# Designing a minibinder against BlaR1 peptidase M56

A leucine stands out among the mostly charged and polar residues of this site on BlaR1 peptidase M56, from Bacillota. An 85-residue minibinder meets the site with a row of β-strands and their loops. Every structure and binding effect described here is computed, and none is measured.

Target sequence: MADRKNNFFHFGLWQLIYIVLQCTWGLLQSTLGFILFLIHFRCPHDRFHGSIRTKWSTLNGISLGLFIFTPNDKHSRLLRRYNGNQLRLTDQCERMSVHEYGHTYQSLILGPLYLFTVGITSLGWSRLNRYKQLRKEYGIPYSSLWTERWANNLGEKVLGRPSIRH

Starting binder: QQTFDFNGGTAEIDIDDDLTAFKYTKANGKSIMLFIYKYDEYAYVLENGEYVASSYYLNTDEQKAKYEEALALYEEAKAALEAAQ

The predicted pose of the binder on its target:
Amino acid sequence: MADRKNNFFHFGLWQLIYIVLQCTWGLLQSTLGFILFLIHFRCPHDRFHGSIRTKWSTLNGISLGLFIFTPNDKHSRLLRRYNGNQLRLTDQCERMSVHEYGHTYQSLILGPLYLFTVGITSLGWSRLNRYKQLRKEYGIPYSSLWTERWANNLGEKVLGRPSIRH
Amino acid sequence: QQTFDFNGGTAEIDIDDDLTAFKYTKANGKSIMLFIYKYDEYAYVLENGEYVASSYYLNTDEQKAKYEEALALYEEAKAALEAAQ
């Protein structure tokens, strides 16, 4: 209790600093994130710690500076993909949010270089047919790529909650 | 996944090799969810859909109490399910 008062940085202040840094040092990816946010404006939105979260209709996740995009655990199409298992879908969505928030810290560290390092490598790892086939053939989890492991570690360290490791 | 009446509300339990998932919904619609990952040795709790606690390194005393409450509810619900089978 006393240690928190003597530390002039608390969680609300850090969220303000985080937002400022994402909108300056992370301006490039935050601008792209804002454009994507507007494209999906009709989806549910909320705050996820310092970030603005969009809950959309796919099982994919994206992080663009201030903005994260994660699956909506209340979306009927996603629930059908989980055979009506709301518990499993909710768990997936919550841990995905921790993972994507970890990527926002990579954005804080890398600044303008985020898109050309983490963005390109993570997109290639997730989307290219060759890497999809390798993951299926060898049972390699998506999270084994170093940028994805780094995001998991950052999200778990910063939030103290489980990320999506498999 | 199994769903059953429990303590005047509804309990849901889904267990596989790695994940134990539990949800208790009270009659008033408020809910508690608990997720335990055995191989990664972590767990977390949601109240009314919002994260409140984890077994991870940064738990406060309040978070520990919330986790222990959720775990106790899970153990009671699991025992009730086993007694009914």
């Amino acid at each position: 209790m006393a240690d928190r008062k003597n530390n002039f940085f608390h969680f609300g202040l850090w969220q303000l600093i985080y937002i400022v840094l994402q909108c300056t040092w992370g301006l490039l990816q935050s601008t792209l994130g804002f454009i994507l946010f507007l494209i999906h404006f009709r989806c549910p939105h909320d705050r996820f710690h310092g970030s603005i979260r969009t809950k959309w209709s796919t099982l994919n996740g994206i992080s663009l500076g201030l903005f994260i995009f994660t699956p909506n655990d209340k979306h009927s199409r996603l629930l059908r993909r989980y055979n009506g298992n709301q518990l499993r879908l909710t768990d997936q969505c919550e841990r995905m949010s921790v993972h994507e928030y970890g990527h926002t810290y990579q954005s804080l560290i890398l600044g303008p270089l985020y898109l050309f390092t983490v963005g390109i490598t993570s997109l290639g790892w997730s989307r290219l047919n060759r890497y999809k086939q390798l993951r299926k053939e060898y049972g390699i989890p998506y999270s084994s790529l170093w940028t994805e492991r780094w995001a998991n570690n950052l999200g778990e360290k910063v939030l103290g909650r489980p990320s999506i490791r498999h | 996944q199994q769903t059953f009446d429990f303590n005047g509300g509804t309990a849901e339990i889904d267990i596989d090799d790695d994940l134990t998932a539990f949800k208790y919904t009270k009659a008033n619609g408020k809910s508690i969810m608990l997720f335990i990952y055995k191989y990664d040795e972590y767990a977390y709790v949601l109240e009314n859909g919002e994260y409140v606690a984890s077994s991870y390194y940064l738990n406060t005393d309040e978070q520990k109490a919330k986790y222990e409450e959720a775990l106790a509810l899970y153990e009671e619900a699991k025992a009730a399910l086993e007694a009914a089978q």

The leucine is the target's L87, on a helical stretch with R88, T90, D91, E94 and R95. The site also takes in N85, E156 and a loop carrying G160, R161, P162 and R165. All mutations are in the binder. Each variant is built on and compared with the reference, the best design so far.

## The strands facing L87 and R88

Is predicted binding lower or higher after K23V? Much lower. K23, on strand 3, packs against the target's L87, whereas the valine variant has no reliable binding pose. Lysine's long hydrocarbon stem may reach the leucine where a short, branched side chain cannot.

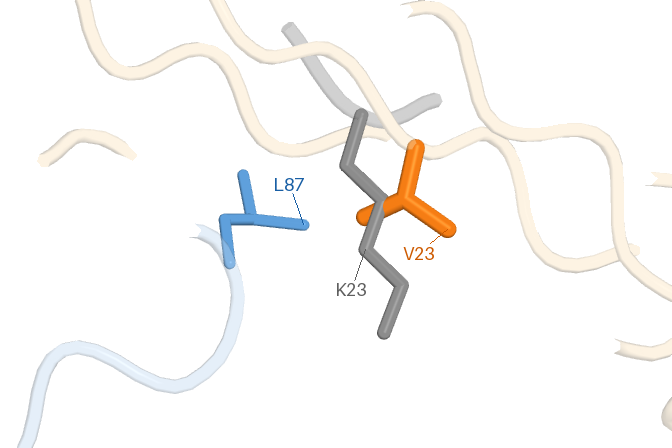
K23V near the target's L87, with the old side chain gray, the new one orange and target residues blue. Dashes in these pictures mark polar contacts in a single prediction; the discussion ignores those that don't recur across predictions.

What is the expected outcome of D14I+D40S+S55D? Probably diminished binding. On strand 2, D14 hydrogen-bonds to the target's N85 and forms a salt bridge with R88, while I14 rests on L87 instead. Loop positions 40 and 55 make no lasting contact before or after. The lost polar pairing is a plausible cause, though the mutations are not tested separately.

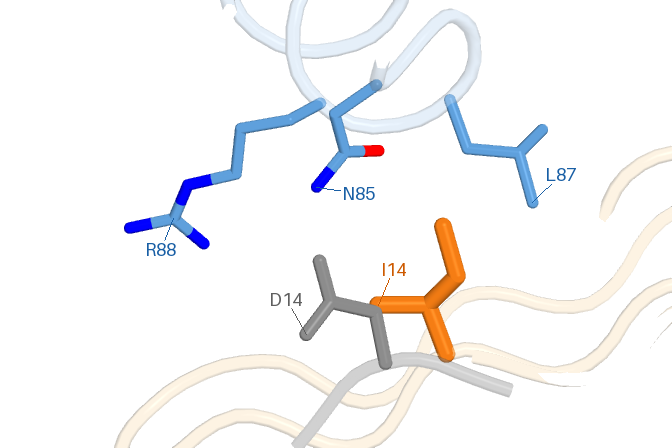
D14I with the target's N85, L87 and R88.

What does L19E do to predicted affinity? It lowers it. L19, on strand 3, packs against the target's R88. Glutamate keeps that contact and adds a salt bridge and a backbone hydrogen bond, but also brings negative charge close to the target's D91. Repulsion may outweigh the gains.

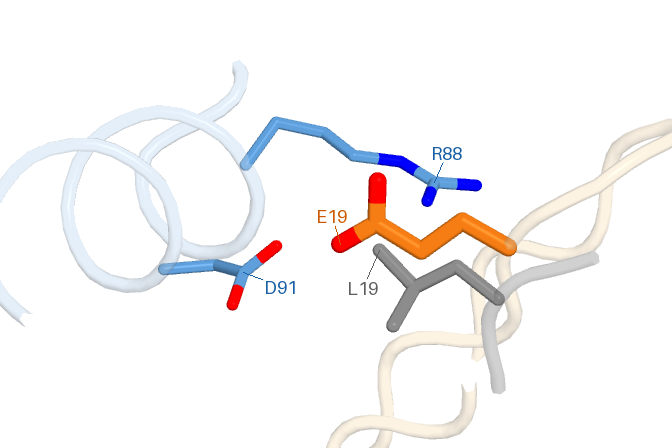
L19E with the target's R88 and D91.

## The middle of the sheet and its loops

Does Q1I+D16V+L46F sacrifice predicted binding strength? Yes, heavily, and no dependable pose remains. In the reference, Q1 grazes the target's N85, D16 on strand 2 forms a salt bridge with R88, and L46 on strand 5 lies against E94. Removing the charge or crowding E94 with a ring could each be responsible.

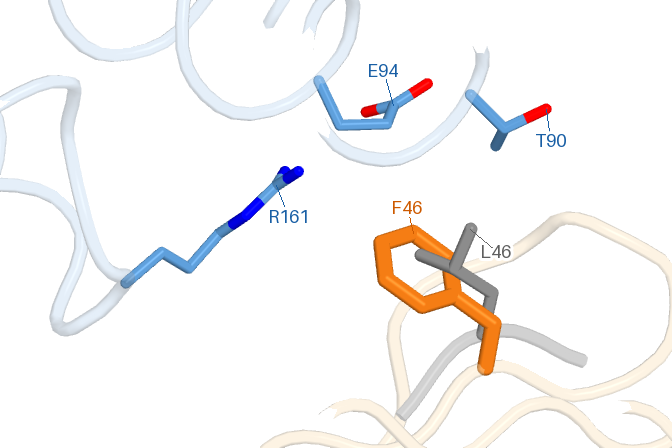
L46F with the target's T90, E94 and R161.

Is modelled binding lower or higher after Y42R? Higher, and this variant becomes the reference. The loop tyrosine packs on the target's P162, while arginine forms a salt bridge with E156, which may more than offset its closeness to the positive R165. Elsewhere, binder D18 replaces D14 in pairing with R88, and L19 and F35 gain packing on D91 and T90, respectively.

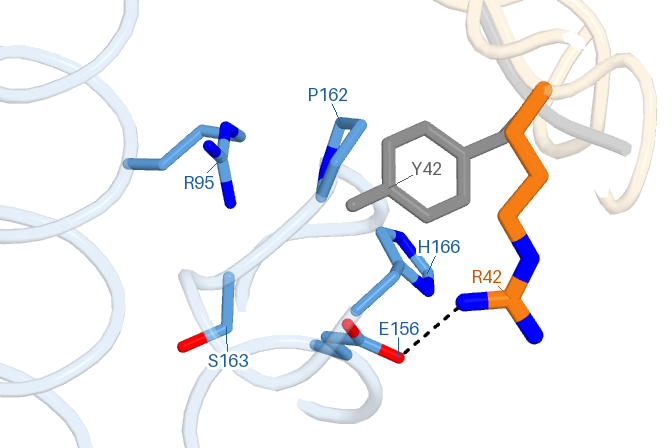
Y42R with the target's R95, E156 and P162.

What binding outcome is expected from L46A? Probably greatly diminished binding. Leucine covers the target's E94, and with alanine the model cannot place the binder with confidence. Even a charged residue like glutamate offers a hydrocarbon stem to pack against, and a methyl group is probably too small to reach it.

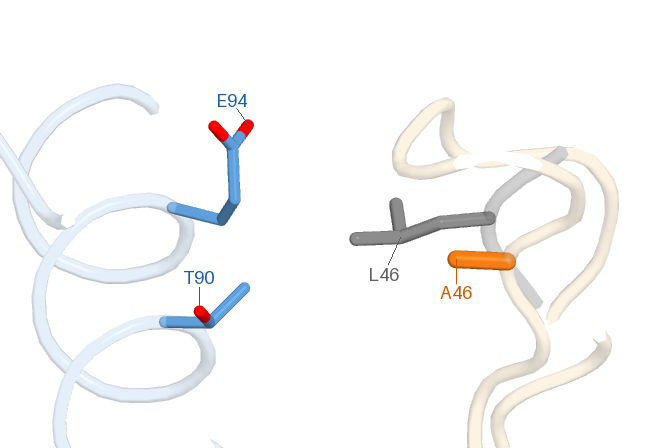
L46A with the target's T90 and E94.

How does D18W+L19K+Y37V affect predicted affinity? It lowers it sharply, leaving no trustworthy pose. The variant removes loop residue D18's salt bridge to the target's R88, puts a positive charge where L19 packs on R88 and D91, and gives up loop residue Y37's hydrogen bonds to D91 and R95. The blame cannot be assigned to any one mutation.

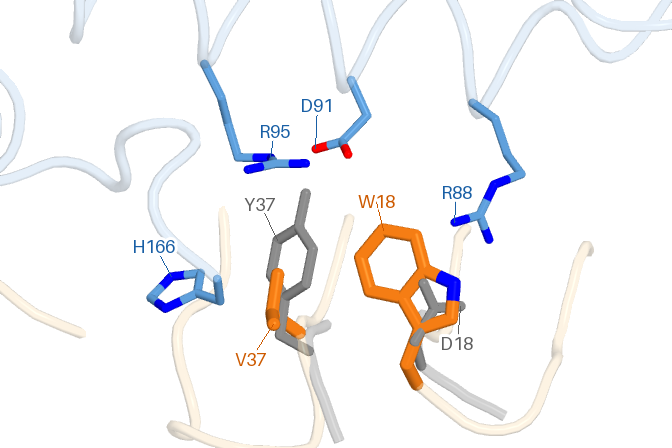
D18W and Y37V, laid onto the earlier design's pose, with the target's R88, D91 and R95.

Does Y44M cost binding strength in the model? No, strength is about preserved, and the reference stays. Y44, on strand 5, hydrogen-bonds to the target's D91 and packs on E94, R95 and P162. Methionine retains only the packing on E94 and P162, which suggests that covering these matters more than the hydrogen bond.

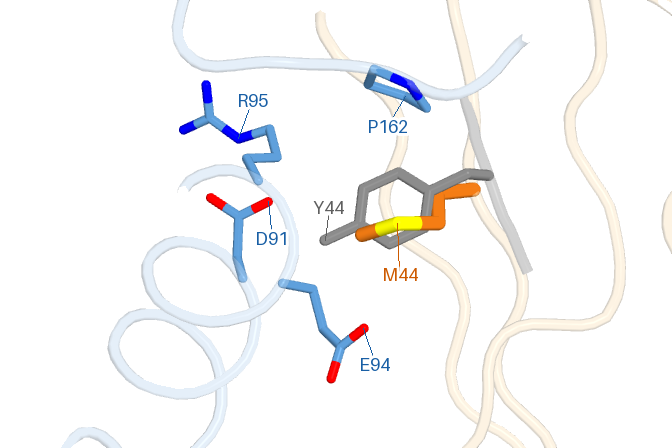
Y44M with the target's D91, E94, R95 and P162.

Is predicted binding lower or higher after M33N? Neither; it is essentially the same, and M33 is kept. This strand 4 methionine packs on the target's T90, while asparagine merely brushes L87. The methionine contact appears to contribute little.

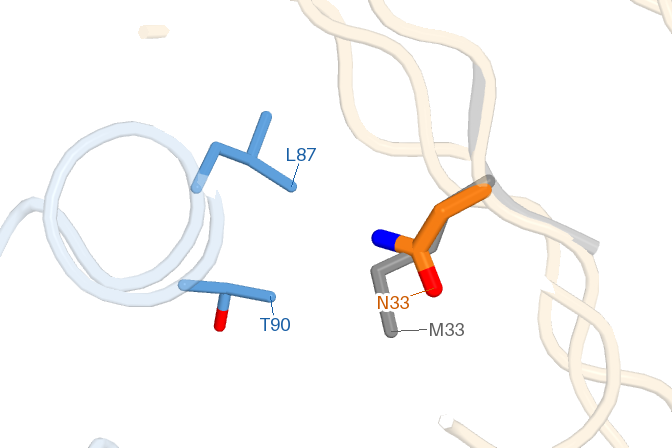
M33N with the target's L87 and T90.

What is the expected outcome of Y44R? Probably much weaker binding, with no reliable pose to inspect. Tyrosine lies among the target's D91, E94, R95 and P162. Since uncharged methionine is tolerated here, the likely trouble is a positive charge in a packed spot beside R95, despite the acids nearby.

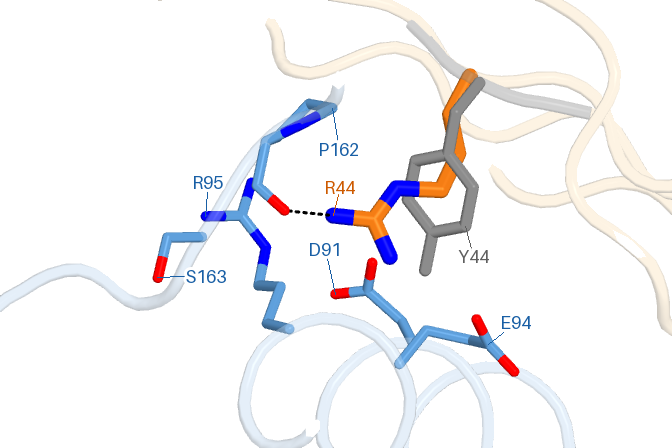
Y44R with the target's D91, E94, R95 and P162.

What does F35I do to computed affinity? It lowers it greatly. From strand 4, F35 spans the target's L87, T90 and D91, but the isoleucine variant finds no convincing pose. Isoleucine is also hydrophobic, so the missing feature is probably the ring's reach or flat shape.

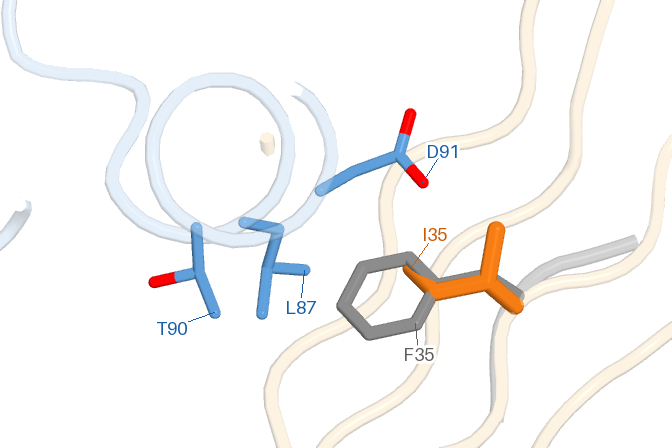
F35I with the target's L87, T90 and D91.

Does F35L sacrifice predicted strength? Yes, severely, and again the pose is uncertain. Leucine branches farther from the backbone than isoleucine, yet it also fails to stand in for the ring on the target's L87, T90 and D91. Together, these variants suggest a need for a broad aromatic face.

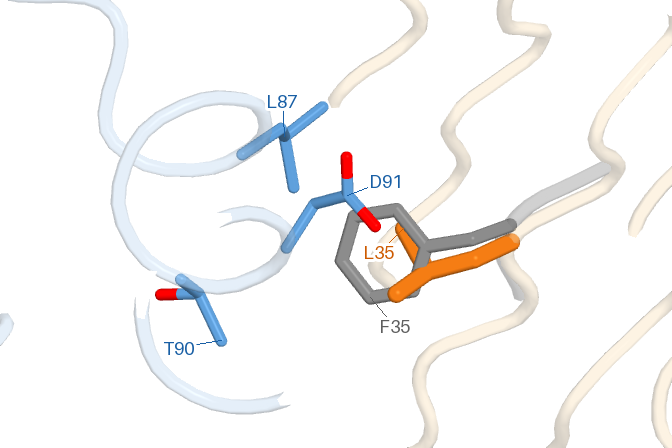
F35L with the target's L87, T90 and D91.

Is modelled binding lower or higher after Y37G? Higher, and the mutation is carried into a new reference. Tyrosine hydrogen-bonds to the target's D91 and R95 and packs on R95, whereas glycine hardly reaches R95. The contacts do not explain the gain. Glycine may let the loop bend more comfortably, a freedom that valine in the earlier combination would not offer.

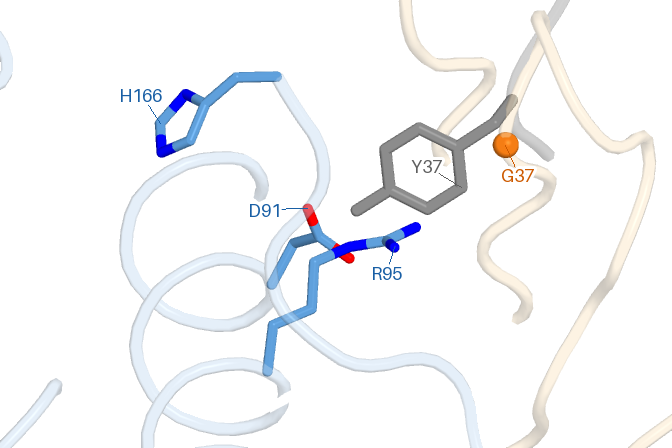
Y37G with the target's D91 and R95.

## Around the target's G160–P162 loop

What binding outcome is expected from R42W+Y51F+E69K? Probably improved binding, so all three enter the reference. W42 trades the salt bridge with the target's E156 for packing on R95 and P162, and removes the like charge near R165. Position 51, on strand 6, packs on R161 with either ring, and position 69, on the binder's helix, has no lasting target contact. Binder Y44 and S54 also gain packing on R95 and R161, respectively. Tryptophan's broad surface is a plausible contributor, but its effect is not isolated.

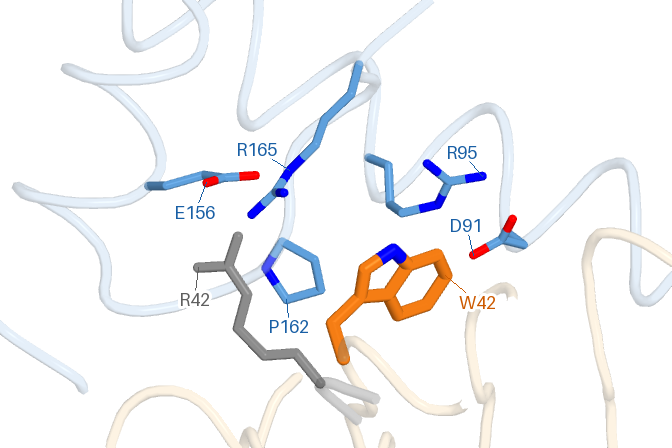
R42W with the target's R95, E156, P162 and R165.

What does Y39D+F51Y+Y56K do to predicted affinity? It leaves it about unchanged, and the reference stands. Loop position 39 stays out of steady contact, and position 51 still meets the target's R161. Loop residue Y56 packs on E156, G160, R161 and P162, all of which lysine lets go. Binder W42 leaves R95 and picks up E156, G160 and R161, perhaps compensating.

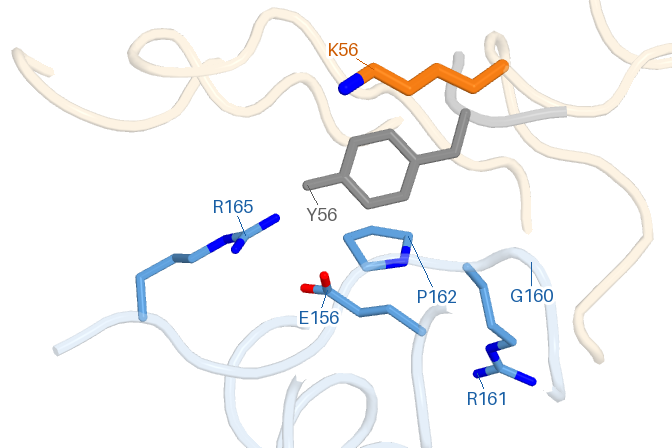
Y56K with the target's E156, G160, R161 and P162.

Does E12A+S54M+Y57F give up binding strength in the model? Yes, it does. S54, on strand 6, hydrogen-bonds to the target's G160 backbone and packs on R161, while methionine packs on P162 instead. F57 leans more closely on G160 than the loop tyrosine does, and position 12, on strand 2, only skims L87 either way. Binder Y56 also loses E156, G160 and R161. The bulkier residue at 54 may disturb this edge, though the other mutations could contribute.

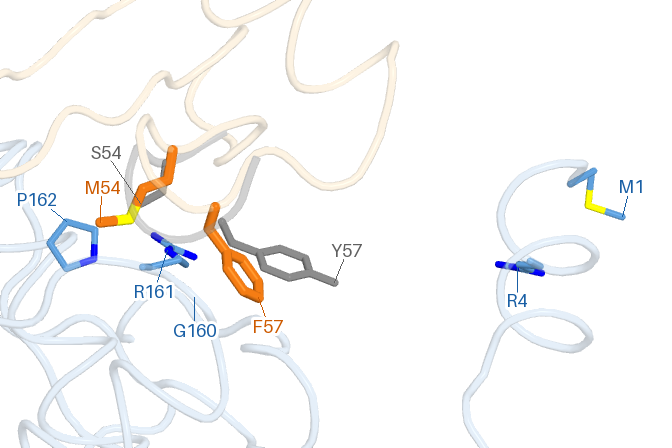
S54M and Y57F with the target's G160, R161 and P162.

## Strand 3 and the target helix

Is predicted binding lower or higher after A21I? Much lower. A21 packs on the target's L87, and isoleucine touches R88 as well. However, binder F35 loses L87 and T90, and Y44 loses R95. The larger side chain probably acts as a wedge, holding the sheet away from the helix.

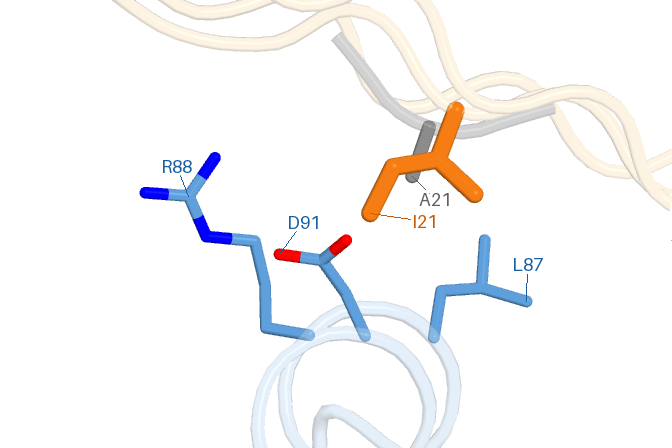
A21I with the target's L87, R88 and D91.

## What this target wants from a binder

The best design overall carries Y37G+Y42W+Y51F+E69K relative to the start. It is predicted to bind far better, with a confidently modelled interface.

Final binder: QQTFDFNGGTAEIDIDDDLTAFKYTKANGKSIMLFIGKYDEWAYVLENGEFVASSYYLNTDEQKAKYEKALALYEEAKAALEAAQ

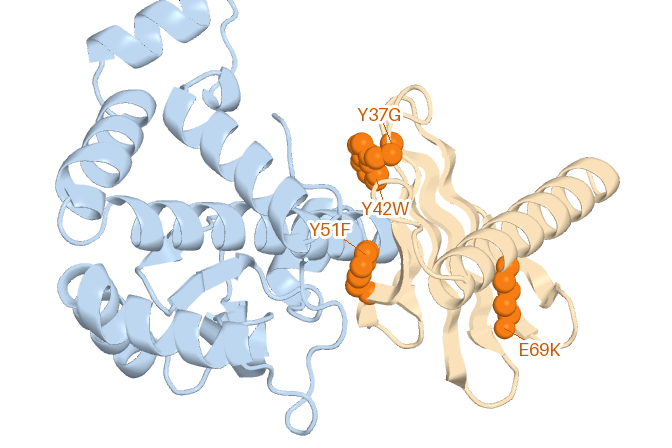
The final complex, with the target pale blue, the binder pale orange and side chains that differ from the start as orange spheres.

Along the target helix, the predictions favor closely fitted packing: a small alanine at binder position 21 and a long lysine at 23 against L87, phenylalanine at 35 across L87, T90 and D91, and leucine at 46 on E94. Position 44 suits an uncharged side chain, tyrosine or methionine, covering E94 and P162. Glycine is favored over tyrosine at 37, while 33 tolerates a polar replacement.

Around the target's R88, the favored design keeps leucine at 19 and aspartates at 16 and 18, with D14 bonding to N85. Toward the target loop, it uses tryptophan at 42, an aromatic ring at 51 and a small hydrogen-bonding serine at 54. Y56 adds packing but may be dispensable. Support for these aspartates and loop-facing choices comes from combined mutations, so it is less certain.

The predictions argue against bulk at 21, shorter side chains at 23 and 46, aliphatic substitutes for the ring at 35, negative charge at 19 near the target's D91, and positive charge at 44 beside its R95.